# Fitting an antibody to the helices and loop of Crl

How does an antibody grip a surface that is both greasy and charged? On the sigma factor-binding protein Crl from Plesiomonas shigelloides, this site mixes small hydrophobic patches with basic side chains, across helices and an adjoining loop. A binder has to cover the former while accommodating the latter.

Every structure and outcome here is computed; none has been measured.

Target sequence: MLVLGQPRSKLIRKLTALGPYLRESQCLEQQFFFDCLAVCANPRLPTEKREFWGWWLELQADADRQALTYQYRFGFYDKNGDWLEKPLPDKTIADEVHNTLRVFYPRLRQLLHSLEIELQPAPGVCGIDLNTAA

Starting antibody Fv: VH: QVQLKESGPGLVAPSQSLSITCTVSGFSLTDYNVNWIRQPPGKGLEWLGMILPDGSTEYNSALKSRLSITKDNSKSQVFLKMNSLQTDDTARYYCARQGDFFKNFFNFDYWGQGTLVTVSA VL: DIQMTQTTSSLSASLGDRVTISCRASHDINNFLNWYQQKPDGTLKLLIYYTNKLQSGVPSRFSGSGSGTDYSLTISNLEQEDVATYFCQQSLNVLTTFGGGTKLEIK

Backbone model:
Amino acid sequence: MLVLGQPRSKLIRKLTALGPYLRESQCLEQQFFFDCLAVCANPRLPTEKREFWGWWLELQADADRQALTYQYRFGFYDKNGDWLEKPLPDKTIADEVHNTLRVFYPRLRQLLHSLEIELQPAPGVCGIDLNTAA
Amino acid sequence: QVQLKESGPGLVAPSQSLSITCTVSGFSLTDYNVNWIRQPPGKGLEWLGMILPDGSTEYNSALKSRLSITKDNSKSQVFLKMNSLQTDDTARYYCARQGDFFKNFFNFDYWGQGTLVTVSA
Amino acid sequence: DIQMTQTTSSLSASLGDRVTISCRASHDINNFLNWYQQKPDGTLKLLIYYTNKLQSGVPSRFSGSGSGTDYSLTISNLEQEDVATYFCQQSLNVLTTFGGGTKLEIK
């Protein structure tokens, strides 16, 4: 199966090499899903009860533009790993969470450009400036 | 404390294969990437490739056809194999841990001492 | 591929000096620039990552700066133990690459 001219298995391998964020079981044939558990909300809790502020990011193939389009959300992962879209609670946590995405985004873009794939925002995506250094 | 140590053959004939073992301690191979880097005598550093916690690999594209990186998580060992050696593969070979998994700056925060491999007839 | 250049291959300075080592990338690397110290025995150590973040256990006299294609490592108050070769590394691309190194000597 090809995704924007690339074997899907090759693209998955390359995306996996960017870091621990790709969730292959949540990917579809033309769609790739990433998440990041960026900041532990209460590190004093036992590991199995820990919850995290973080984000998810989704790429969708758009063959007409020879691009993957992205959308993302910031929020909260509960102790079961379930997503809750919640406002980040303060500036310190927000800066840390935002910065993990700012570190990931340029590396993702560079990888995709090396495969002749553009990275573009999905229609209506609104968020932080991903070009600001972390 | 985090440690990495390379063990290799020292001297290898041209056209033969190189095998080097990196033994690690103080961290789990299921939590960190391990990278291989080499340095020819008097020259700079060249990244060879890496192995991820899940066992997937990435290689320097210029060397990919000759390289294989594997590991044994239970023995805390990472293995580098390089085929079809030539004299310009003479170098000190290092293994290095990639830093903070979740920050992913692709920095090498702990290095082995390196092992010299000489390719000579 | 992203090539990294350290134009100065050797640098000589006095104890207590402020020394700056330069590194240039062939492409904008978005602050994905790390610095390593290699002692004469071949031992390598991470000093600075992501342009200006100090690695744990590294003295505060080491600092990093730069953006785009141009980056620097600064050593303030040079000490004898700082005799080493310094390498920059770009980590924007999965194919990570290093500069050629700058050897620092004490006069």

Antibody residues are marked HC (heavy chain) or LC (light chain) and numbered sequentially along each chain. Unmarked residues belong to Crl. Each candidate is built on the running best and compared with it.

## Around Ala134 and the Tyr21 loop

We begin with LC Tyr50 to Phe and LC Val94 to Gly. The tyrosine lies against Ala134 and hydrogen-bonds to its backbone, while the valine grazes Leu18 and Arg107. The pair is expected to reduce affinity sharply, and no reliable pose emerges. Losing the hydroxyl could be responsible, as could loosening CDR-L3 with glycine.

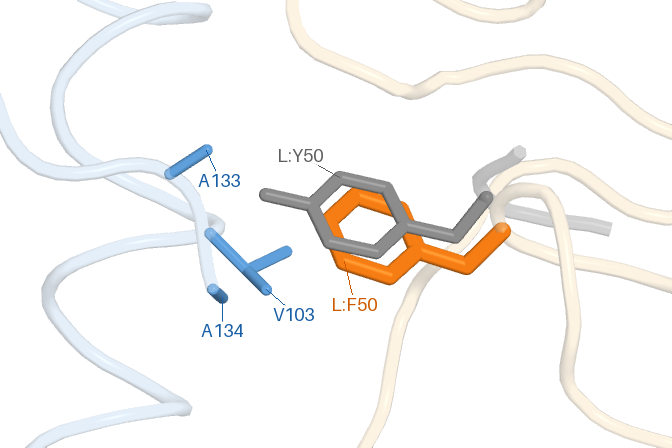
LC Tyr50 to Phe near Val103, Ala133 and Ala134, with the old side chain gray, the new one orange and the target blue. Throughout, dashed lines are the polar contacts of just the one model drawn; the discussion ignores those that don't recur across predictions.

Next come HC Asn33 to Ser, at a position with no stable contact, and HC Asn104 to Pro, where asparagine touches Tyr21 and hydrogen-bonds to the Leu18 backbone. The predicted effect is strongly negative. Proline keeps the Tyr21 contact but loses the hydrogen bond, and HC Glu58 loses its salt bridge to Arg13. Proline's rigid backbone may distort CDR-H3.

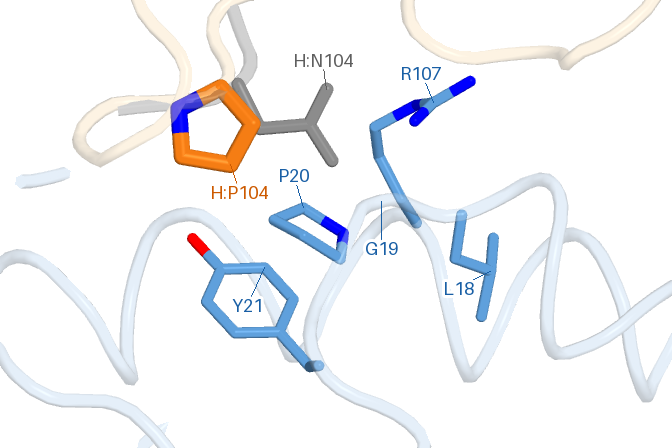
HC Asn104 to Pro beside Leu18, Pro20, Tyr21 and Arg107.

HC Asp54 to Ser is paired with HC Phe102 to Leu. The aspartate brushes Thr16; the phenylalanine rests on Pro20 and makes a backbone hydrogen bond to Tyr21. This candidate is predicted to improve binding and becomes the running best. The serine has no lasting contact and the leucine only skims Tyr21, Leu37 and Thr100, so the contacts do not explain the gain.

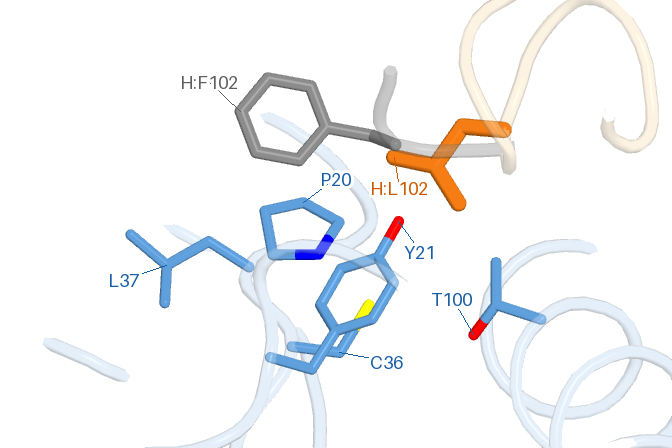
HC Phe102 to Leu among Pro20, Tyr21, Leu37 and Thr100.

The following candidate combines HC Leu102 to Gly, HC Phe105 to Tyr and LC Val94 to Ile. The leucine has those glancing contacts, the phenylalanine covers Val103, and the valine now meets Ala17. It is inferior by the score. Glycine restores the backbone bond to Tyr21, tyrosine stays on Val103, isoleucine reaches Leu18, and HC Phe101 gains contact with Ala17, Leu18 and Gly19. Added loop flexibility might outweigh these contacts.

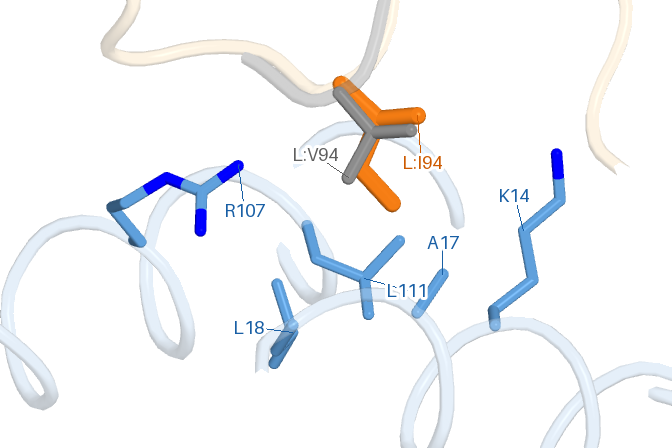
LC Val94 to Ile near Ala17, Leu18 and Arg107.

## The helix from Val103 to Gln110

HC Phe105 to Asn replaces the ring on Val103, and LC Asn93 to Ala shortens a side chain lying against Gln110. Together they are expected to enhance affinity, and both are carried forward. The new asparagine has no persistent contact, and the alanine scarcely reaches Gln110. Less bulk may let neighbors settle better, though the contacts show no clear cause.

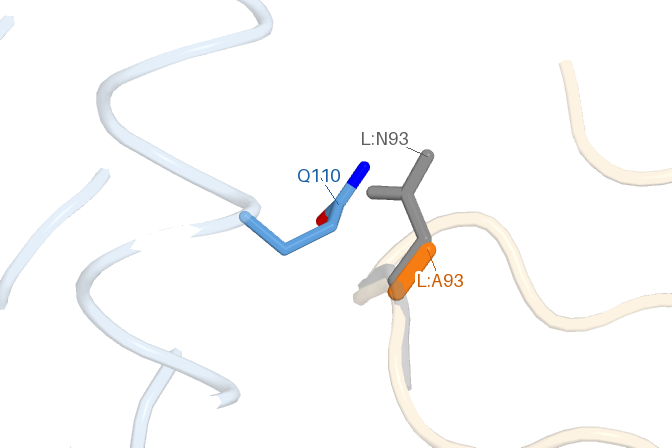
LC Asn93 to Ala next to Gln110.

Then come LC Phe32 to Arg, LC Leu92 to Lys and LC Ala93 to Arg. The phenylalanine spans Val103, Pro106 and Arg107, the leucine covers Pro106, Arg107 and Gln110, and the alanine grazes Gln110. These are predicted to impair binding severely, leaving no trustworthy pose. They probably trade hydrophobic packing for repulsion near Arg107.

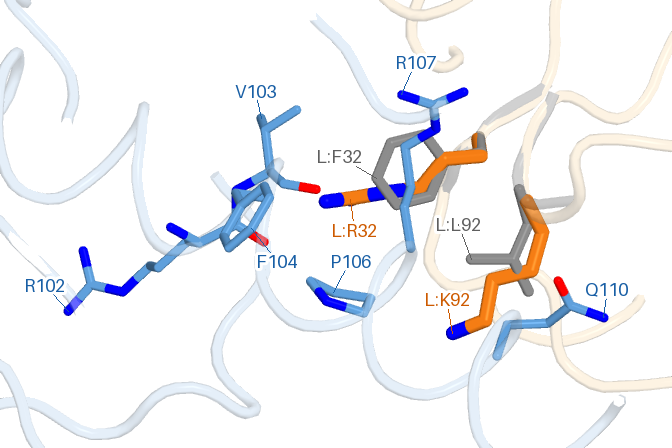
LC Leu92 to Lys and LC Phe32 to Arg, overlaid on the earlier pose near Val103, Pro106, Arg107 and Gln110.

Another candidate takes LC Ser91 to Thr, LC Leu92 to Gly and LC Ala93 to Gly. Besides the leucine and alanine contacts just described, this stretch offers a backbone hydrogen bond from the serine to Arg107. The result is far inferior by the score, with no dependable pose. Adjacent glycines likely strip away packing and loosen the backbone that holds Arg107.

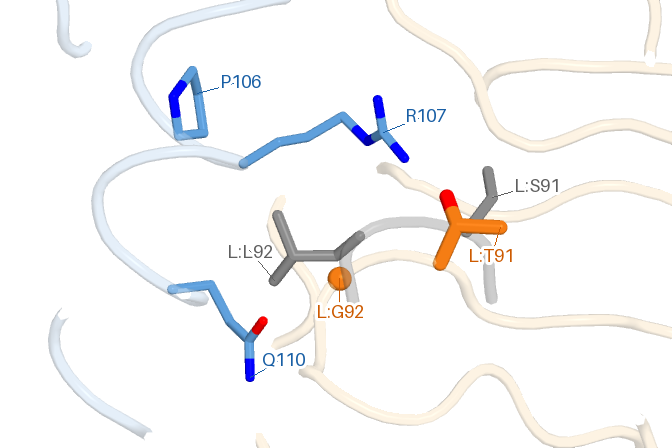
LC Leu92 to Gly and LC Ser91 to Thr, overlaid on the earlier pose by Pro106, Arg107 and Gln110.

HC Asn104 to Ile and LC Leu33 to Val alter positions with no stable target contact in the running best. Predicted binding is essentially unchanged, so neither is kept. Isoleucine reaches Val103, a reasonable hydrophobic match, while the valine stays out of contact.

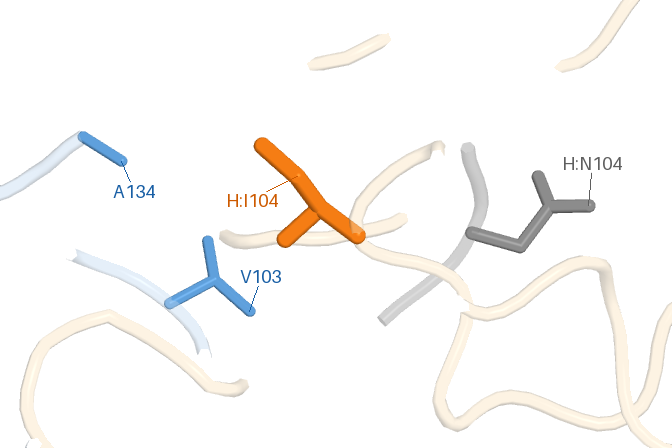
HC Asn104 to Ile near Val103 and Ala134.

## The basic residues Arg13, Lys14 and Arg107

HC Glu58 to Phe comes with LC Phe32 to Arg. The glutamate forms salt bridges with Arg13 and Lys14 and touches Ala17; the phenylalanine covers Val103, Pro106 and Arg107. Affinity is expected to fall steeply, and the pose is uncertain. Either the lost charge pairing or the new positive charge near Arg107 could account for it.

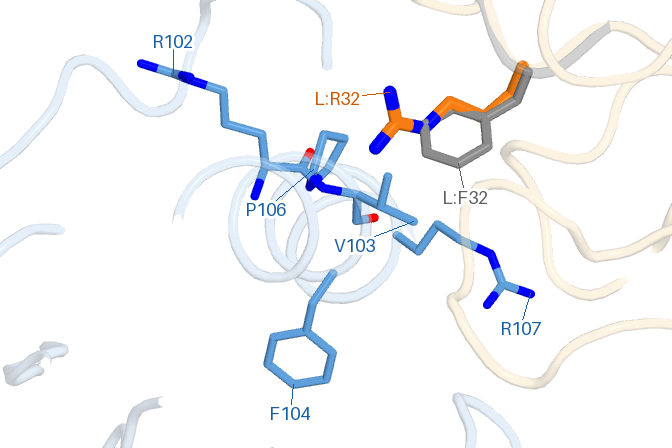
LC Phe32 to Arg, overlaid on the earlier pose near Val103, Pro106 and Arg107.

HC Phe106 to Ile, LC Ser91 to Arg and LC Leu92 to Asn all concern Arg107, which the phenylalanine and leucine lie against and the serine's backbone bonds to. Here the predicted effect is heavily negative, again without a credible pose. Arg107 plausibly loses its hydrophobic cradle while gaining a like-charged neighbor.

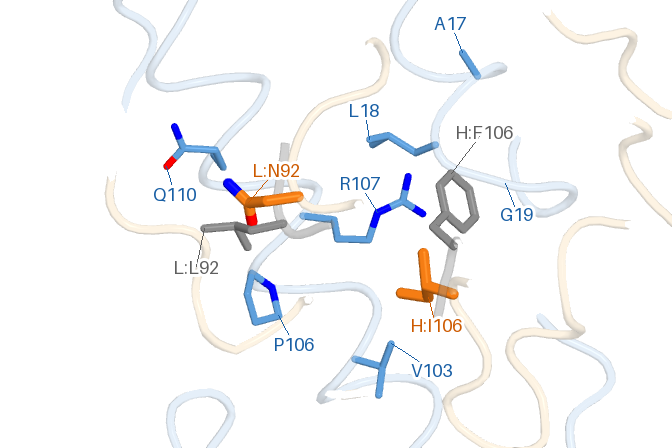
LC Leu92 to Asn and HC Phe106 to Ile around Val103, Pro106, Arg107 and Gln110.

## Where CDR-H3 and LC Tyr50 meet the target

HC Asp31 to Glu accompanies HC Asn104 to Ile; neither old residue holds a contact. The score is about level, and the running best stands. The glutamate remains unengaged, while isoleucine touches Tyr21, Val103, Phe104 and Arg107 and forms a backbone bond to Tyr21. HC Leu102 gains Asn99 and Val103, and HC Lys103 bonds to Tyr21 through its backbone, but HC Phe101 leaves Pro20. Gains and losses may cancel.

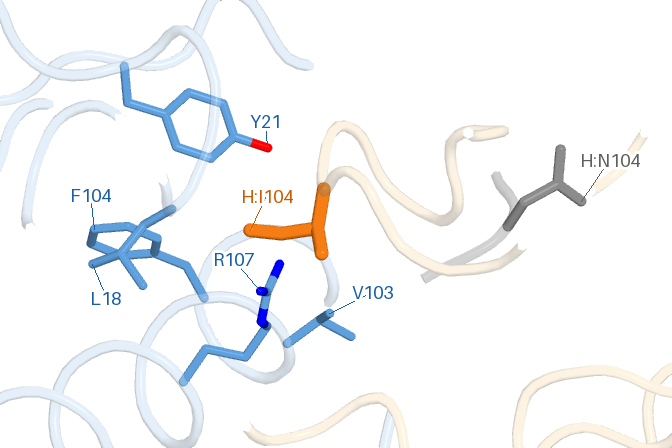
HC Asn104 to Ile near Tyr21, Val103, Phe104 and Arg107, with the old binder overlaid on the new pose.

HC Asn104 to Ile also appears with HC Asn107 to Ser and HC Phe108 to Leu, all at positions lacking stable contacts. This combination is superior by the score and becomes the running best. Isoleucine settles on Asn99 and Val103, and LC Tyr50 gains Val103. The serine and leucine hold no contacts, but since the isoleucine gave no gain in other company, they may help by reshaping the loop's base.

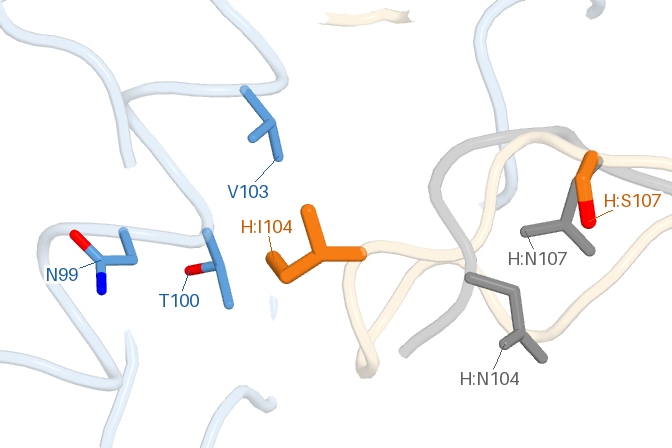
HC Asn104 to Ile and HC Asn107 to Ser near Asn99, Thr100 and Val103, with the old binder overlaid on the new pose.

HC Phe101 to Ser and LC Tyr50 to Leu replace aromatic rings. The phenylalanine lies along Gly19, Pro20 and Tyr21; the tyrosine touches Val103 and Ala134 and bonds to the latter's backbone. The pair is predicted to impair binding greatly. Neither replacement maintains contact, probably for lack of reach and flat surface.

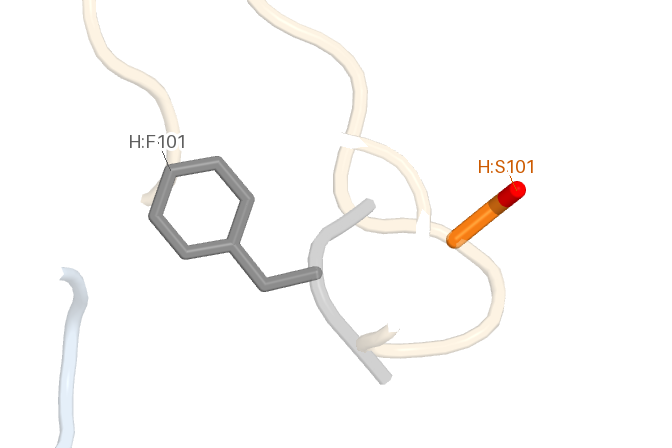
HC Phe101 to Ser, with the old binder overlaid on the new pose and no target residue close enough to draw.

The same rings, with the same contacts, are exchanged in HC Phe101 to Leu and LC Tyr50 to Arg. A large drop in affinity is expected. The pose shifts, with leucine just brushing Tyr21 and arginine skimming Asn99, Val103 and Ala134. Ring shape seems to matter at one or both positions.

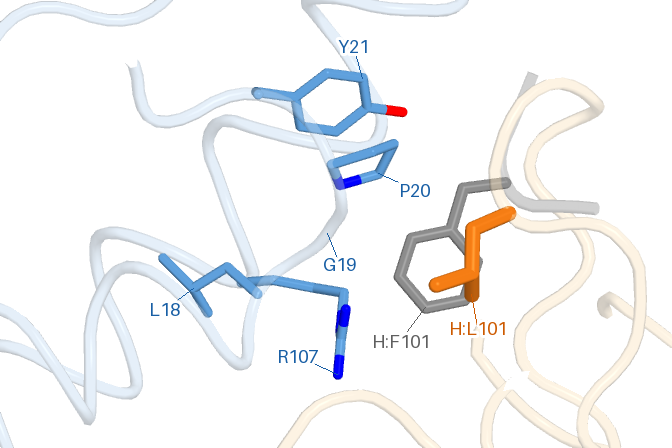
HC Phe101 to Leu beside Gly19, Pro20 and Tyr21.

## What Crl asks of a binder

The overall best carries HC Ser54, Leu102, Ile104, Asn105, Ser107 and Leu108, plus LC Ala93. It is far superior to the start by the score, with a confidently predicted interface.

Final design: VH: QVQLKESGPGLVAPSQSLSITCTVSGFSLTDYNVNWIRQPPGKGLEWLGMILPSGSTEYNSALKSRLSITKDNSKSQVFLKMNSLQTDDTARYYCARQGDFLKINFSLDYWGQGTLVTVSA VL: DIQMTQTTSSLSASLGDRVTISCRASHDINNFLNWYQQKPDGTLKLLIYYTNKLQSGVPSRFSGSGSGTDYSLTISNLEQEDVATYFCQQSLAVLTTFGGGTKLEIK

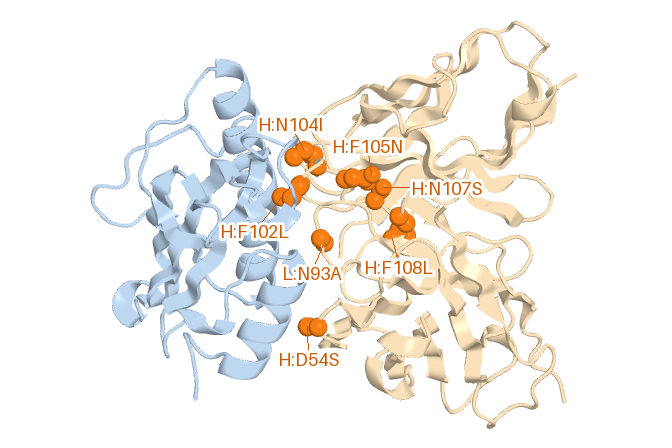
The final complex, with the target pale blue, the binder pale orange and side chains that differ from the start as orange spheres.

Because substitutions were always combined, individual preferences remain inferences. The predictions favor hydrophobic cover for the helix bearing Val103, Pro106 and Arg107, supplied by LC Phe32, LC Leu92 and HC Phe106, with backbone hydrogen bonds from LC Ser91 and LC Leu92 to Arg107. They also favor an aromatic ring at HC 101 for the Pro20 loop, tyrosine at LC 50 for Ala134, and an acid at HC 58 facing Arg13 and Lys14.

HC 102 and HC 105 can do without their rings, and HC 104 accepts isoleucine against Val103. The predictions argue against positive charge near Arg107, glycine in CDR-L3, proline at HC 104, and removing the rings at HC 101 and LC 50 together.